Mutating a nanobody against a bacterial HicB family protein

The target, a HicB family protein from bacteria: MMRYRGYEARVEPDPRAGILHGEVVGIRDVITFQAESADQIEQAFHDSVDYYLGFCRRRGEHPETPGQ

The starting nanobody, numbered sequentially along its chain: QVQLVETGGGLVQPGGSLRLSCAASGFDISGYAFGWARQVPGKGLEWVSYIRGSTFFLYQDSVKGRFTISRDNAKSTVYLQMNSLKPEDTAVYYCATEELEELGDSSIVSWGQGTQVTVSS

Here is the predicted structure of the unmutated complex.
């Protein structure tokens, strides 16, 4: 389980697509991300959290926080 | 300039499926993020889904498990696959694009004119 800025994500391989698939856990909205390698998936997770927070700010919405 | 055209709307029964397309012209979409928003009659605009690059996907809780956003950069097209449609999904669906920027400082570059989705018996 990866952690970044208070968020957690799980990662599962998708062998048919040749990628790794990640999903942020503990929130109602769905945030997923993908990458082709283990090196790239951690960066994709960090980027995804940063993008989500920016998305919420641009829309004037409070981001969900896991366990809140 | 940047132009977005939504297609694929229509009338469908509850439980049905539609695939919306957002055709982009005037730019290379690989450097842009895209989103779908919808306007229910008499209500404001609400976001539905968002895709950044090929690696980040966001869905509003109300559509999770039913809608899938995707993109085909070679065809300059973004898609919204909508399954298990409900009457409350009835809305005009708009595609929007944002230039990719660092954390939180992107701005919407363009919107399409919208495509009507009606879910009714």
């Amino acid at each position: 389980m990866m952690r970044y800025r208070g968020y957690e994500a799980r990662v599962e391989p998708d062998p048919r697509a040749g990628i790794l698939h990640g999903e942020v856990v503990g929130i109602r909205d769905v945030i997923t991300f993908q990458a082709e390698s283990a090196d790239q998936i951690e960066q994709a997770f960090h980027d995804s959290v940063d993008y989500y927070l920016g998305f919420c700010r641009r829309r004037g919405e409070h981001p969900e926080t896991p366990g809140q | 300039q940047v132009q977005l055209v939504e297609t694929g709307g229509g009338l469908v029964q509850p439980g049905g499926s539609l695939r919306l397309s957002c055709a982009a012209s005037g730019f290379d979409i690989s450097g842009y993020a895209f989103g779908w928003a919808r306007q229910v009659p008499g209500k404001g605009l609400e976001w539905v889904s968002y895709i950044r690059g090929s690696t980040f996907f966001l869905y509003q809780d109300s559509v999770k498990g039913r809608f899938t956003i995707s993109r085909d950069n070679a065809k300059s097209t973004v898609y919204l696959q909508m399954n298990s449609l409900k009457p409350e999904d009835t809305a005009v669906y708009y595609c929007a694009t944002e230039e990719l920027e660092e954390l939180g400082d992107s701005s919407i570059v363009s919107w399409g004119q919208g495509t009507q989705v009606t879910v009714s018996s």

All structures and binding effects here are computed, and confirming them would take experiments.

In the first trial, Phe57Leu/Leu58Ala makes predicted binding much weaker. In the baseline, the starting nanobody, these CDR2 residues do different jobs: Phe57 pairs its backbone with target Thr32 and rests on Gln34, while Leu58 nestles against target Ile31, Tyr52 and Phe55. The variant has no reliable pose. Lost hydrophobic bulk is a plausible cause, though either mutation could be responsible.

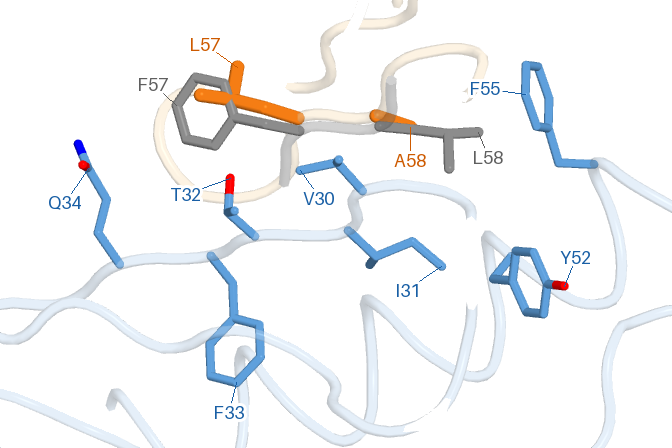
Phe57Leu/Leu58Ala near target Ile31, Thr32, Gln34 and Phe55, with old side chains gray, new ones orange and target residues blue. Here and below, any dashes link polar atoms that lie close in one sampled model; the text follows the consensus of the predictions, so the two can differ.

Binding is next modelled for Phe56Tyr, which hurts it. Both rings at this CDR2 position touch target Ile31, Ser48 and Tyr51, so the contacts do not explain the loss. The added hydroxyl may be costly to bury.

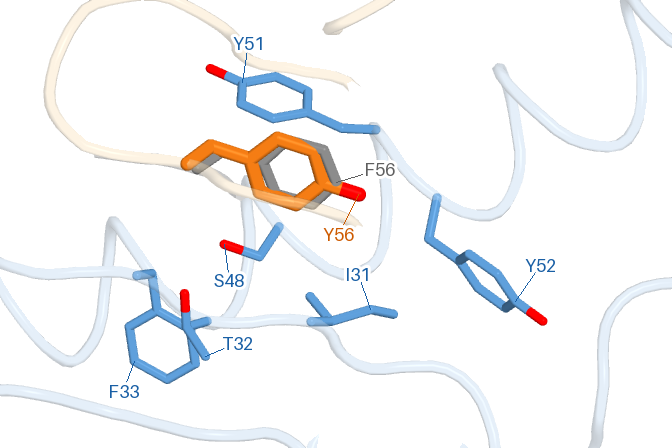
Phe56Tyr beside target Ile31, Ser48 and Tyr51.

Computationally, the binder carrying Tyr59Lys binds far less well than the baseline. Tyr59 in CDR2 hydrogen-bonds backbone to backbone with target Val30 and also lies against it. With lysine, the model finds no dependable pose. A flexible, charged side chain probably covers valine less well than a ring does.

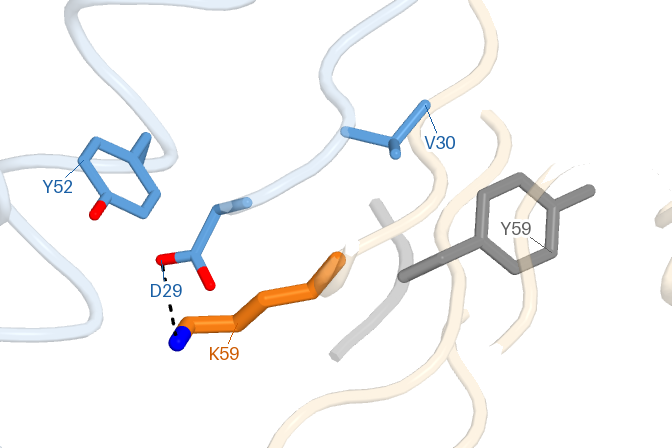
Tyr59Lys beside target Asp29 and Val30.

Tyr50Ser/Glu98Met is predicted to weaken binding greatly. Tyr50 in CDR2 leans on target Phe55, and Glu98 in CDR3 forms a salt bridge with target Arg58. The pair removes both a ring and a charge, and no convincing complex emerges. Their separate costs are unknown.

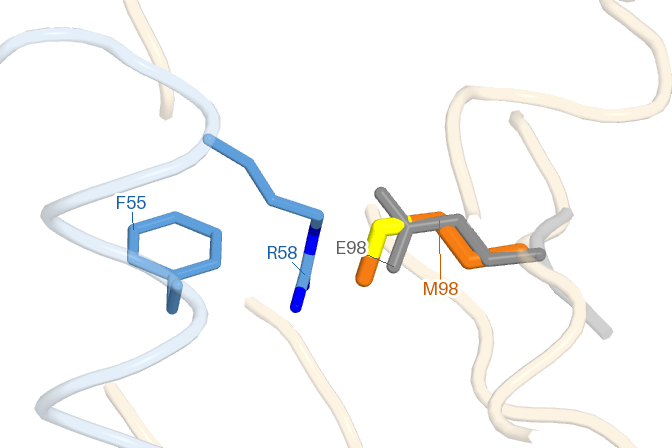
Glu98Met near target Phe55 and Arg58, with the variant laid onto the earlier design's pose.

Evaluated next, Glu102Asp helps predicted binding and enters the baseline. Neither acid at this CDR3 position holds a steady target contact. Elsewhere, binder Glu98 gains a hydrogen bond to target Tyr51, while framework Trp47 loses touch with target Arg59. The benefit may be indirect, with the shorter side chain altering how the loop settles.

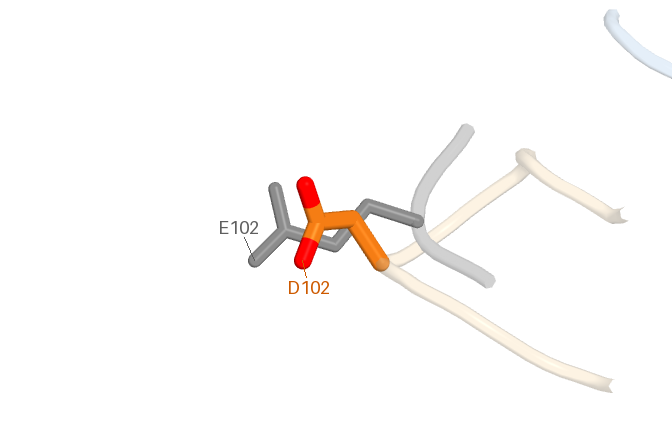
Glu102Asp, with no target residue close enough to draw.

The binder carrying Tyr59Arg/Gly104Met compares very unfavorably with the baseline in predicted binding. Arginine replaces the ring on target Val30, and methionine replaces a CDR3 glycine whose backbone hydrogen-bonds to target Arg58. The variant cannot be placed with confidence. A positive charge at 59 may again be the trouble, but losing glycine's flexibility could also matter.

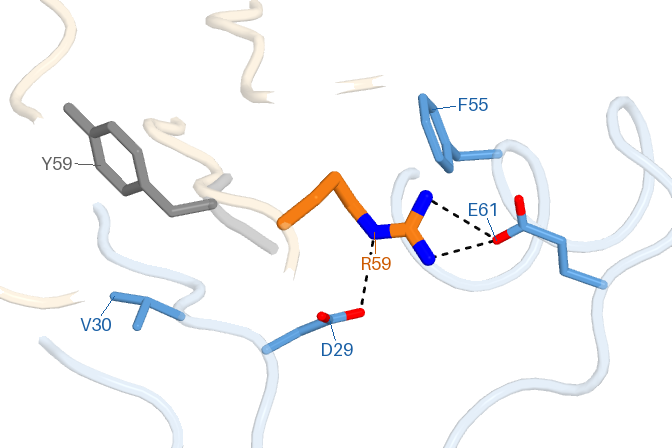
Tyr59Arg near target Asp29, Val30, Phe55 and Glu61.

Ser54Asp/Phe56Ile makes predicted binding stronger, and both mutations are carried forward. Position 54 in CDR2 keeps its backbone hydrogen bond to target Gln34. Where Phe56 touched target Ile31, Ser48 and Tyr51, the smaller isoleucine sits against Asp47 and Ser48 on the target helix. Binder Leu58 now gains packing against target Ile31 and Tyr51, suggesting that removing the ring lets its neighbor fit better. This trial alone cannot divide the credit.

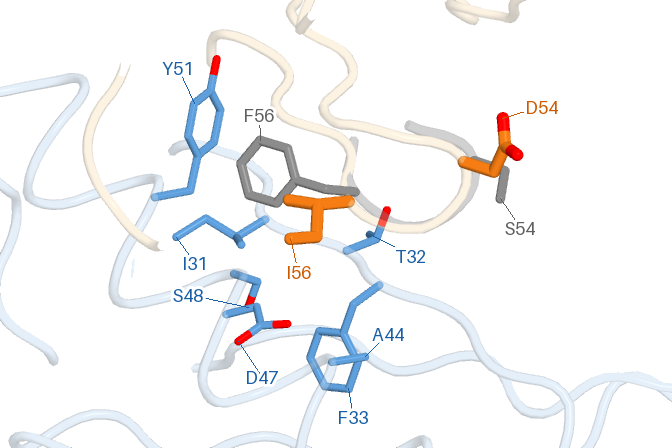
Ser54Asp/Phe56Ile near target Ile31, Asp47, Ser48 and Tyr51.

Binding is computed for Leu103Ile, which neither helps nor hurts. Neither side chain at this CDR3 position touches the target consistently, which fits the indifference to shape. Leu103 stays.

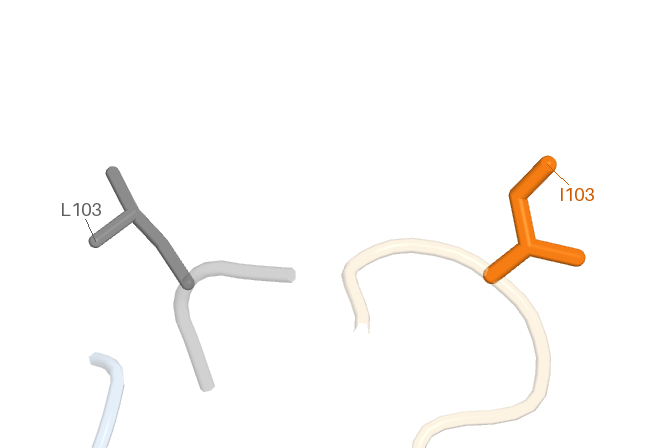
Leu103Ile, with the old binder laid onto the new pose and no target residue near enough to draw.

In the model, the binder carrying Tyr59Arg/Asp105Ser binds much more poorly than the baseline. It gives up the ring on target Val30 and the acid in CDR3 that forms a salt bridge with target Arg57, and its pose is uncertain. Every variant with a basic residue at 59 has fared this way, so the loss says little about Asp105 itself.

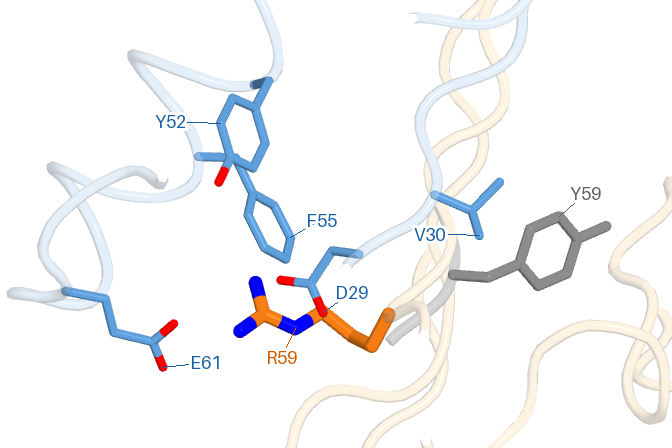
Tyr59Arg near target Asp29, Val30 and Glu61, with the variant laid onto the earlier design's pose.

Asp54Asn/Leu58Ile makes computed binding far weaker. Asparagine preserves the backbone bond to target Gln34. Isoleucine still touches target Ile31 and Tyr51 but trades Phe55 for Tyr52, and binder Tyr50 loses its packing against target Arg59. Branching closer to the backbone may suit this hydrophobic patch poorly, although the two mutations are not separated.

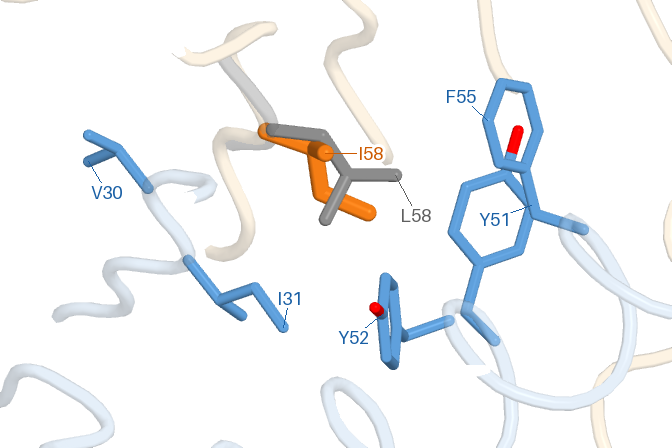
Leu58Ile among target Ile31, Tyr51, Tyr52 and Phe55.

Modelled by itself, Phe57Ser hurts binding. Serine keeps the backbone pairing with target Thr32 but no longer covers Gln34, which binder Thr55 now touches. Two hydrogen bonds also disappear, from binder Asp54 to target Gln34 and from framework Lys64 to the backbone of target Arg28. The ring thus appears to steady the wider pairing with the target strand.

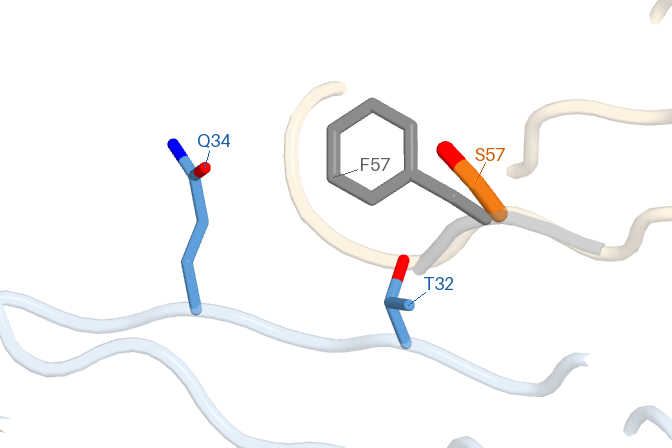
Phe57Ser beside target Thr32 and Gln34.

Computationally, the binder carrying Arg52Val/Ser106Tyr binds better than the baseline and replaces it. Valine in CDR2 maintains the contact that arginine made with target Tyr51. In CDR3, Ser106 had no steady contact in the outgoing baseline, whereas tyrosine reaches that same target ring. Added aromatic packing could explain the gain, as could removing a positive charge near an arginine-rich helix.

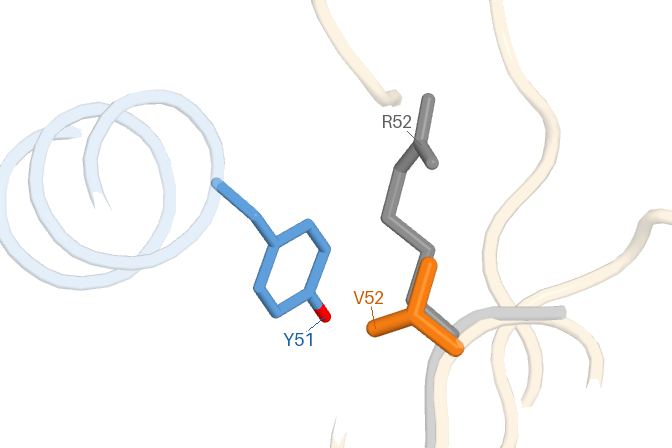
Arg52Val beside target Tyr51.

Val52Ile/Tyr106Met makes predicted binding much weaker. Isoleucine still meets target Tyr51, but methionine only grazes target Tyr51 and Arg58, and binder Asp105 loses a salt bridge to Arg58. This points toward the missing ring at 106, without ruling out crowding at 52.

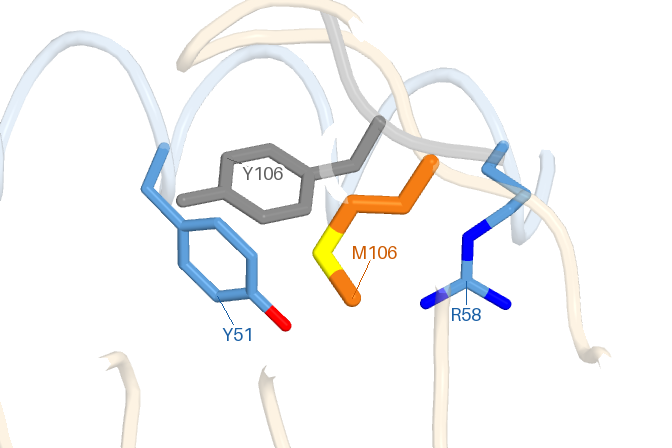
Tyr106Met near target Tyr51 and Arg58.

Evaluated alone, Asp54Ser neither helps nor hurts predicted binding, and Asp54 is retained. Both residues bond to target Gln34 through the backbone, which needs no particular side chain. Since this reversal costs nothing evident, Phe56Ile probably supplied the earlier gain from Ser54Asp/Phe56Ile.

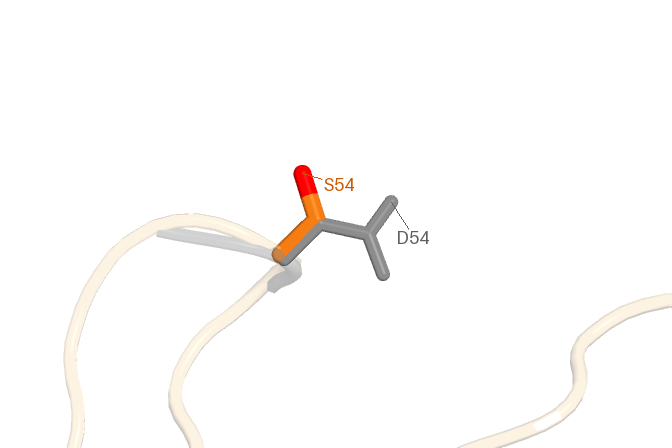
Asp54Ser, with no target residue within drawing range.

The binder carrying Phe57Trp/Leu58Thr is predicted to bind far worse than the baseline. A larger ring replaces the one on target Gln34, and a small polar residue replaces the leucine against target Ile31, Tyr51 and Phe55. No trustworthy pose results. Threonine seems ill suited to that patch, but tryptophan may contribute too.

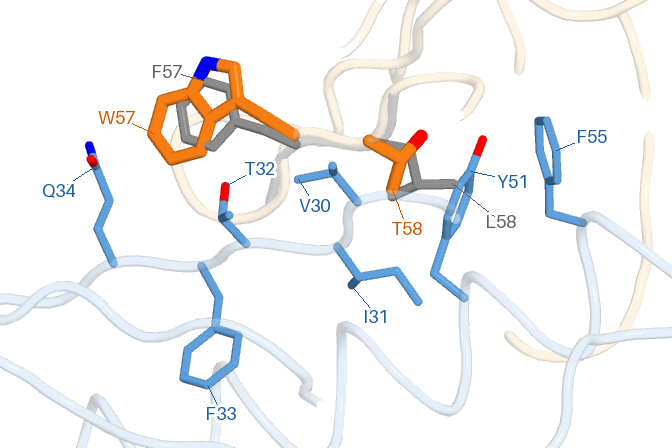
Phe57Trp/Leu58Thr near target Ile31, Gln34, Tyr51 and Phe55, with the variant laid onto the earlier design's pose.

Ile56Phe/Tyr106Thr makes modelled binding much weaker. Phenylalanine returns to target Ile31, Ser48 and Tyr51, leaving Asp47. Threonine gives up target Tyr51 and instead touches and hydrogen-bonds to Arg58. Binder Ala33, Leu58 and Glu98 all lose their contacts with target Tyr51. Whichever mutation dominates, the loss plausibly reflects a disrupted cluster around that ring.

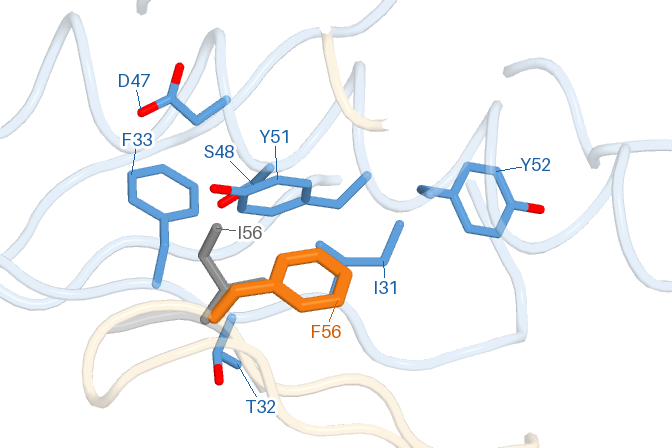
Ile56Phe near target Ile31, Asp47, Ser48 and Tyr51.

The best design overall carries Arg52Val/Ser54Asp/Phe56Ile/Glu102Asp/Ser106Tyr. It is predicted to bind far better than the starting nanobody, with a confidently modelled interface.

Its sequence: QVQLVETGGGLVQPGGSLRLSCAASGFDISGYAFGWARQVPGKGLEWVSYIVGDTIFLYQDSVKGRFTISRDNAKSTVYLQMNSLKPEDTAVYYCATEELEDLGDYSIVSWGQGTQVTVSS

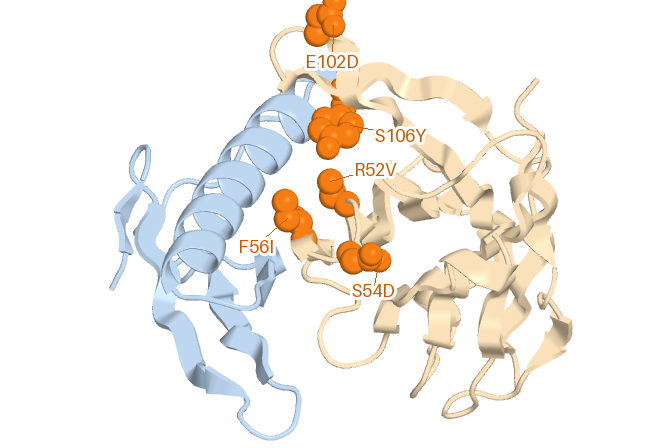
The whole final complex, with the target pale blue, the binder pale orange and side chains that differ from the start as orange spheres.

The predictions favor a binder that pairs its backbone with the target's strand, here through Thr55, Phe57 and Tyr59 against target Gln34, Thr32 and Val30. Aromatic side chains at binder 57 and 59 cover that strand, while framework Trp47, Asp61 and Lys64 hold the adjoining target loops.

On the target helix, the predictions favor surrounding Tyr51 and Phe55 with well-fitted hydrophobic groups: leucine at binder 58, valine at 52 and tyrosine at 50 and 106, with a compact isoleucine at 56 alongside. Acids at binder 98 and 105 complement target Arg57, Arg58 and Arg59. Several of these preferences rest on paired mutations and remain tentative. Away from the contacts, aspartate is favored over glutamate at binder 102, while 54 and 103 each tolerate a modest swap.

The changes to avoid, by these predictions, are a basic residue at binder 59, serine at 57 and a ring at 56. Replacing Leu58 or Tyr106 also looks risky, since every variant that does so has much weaker predicted binding.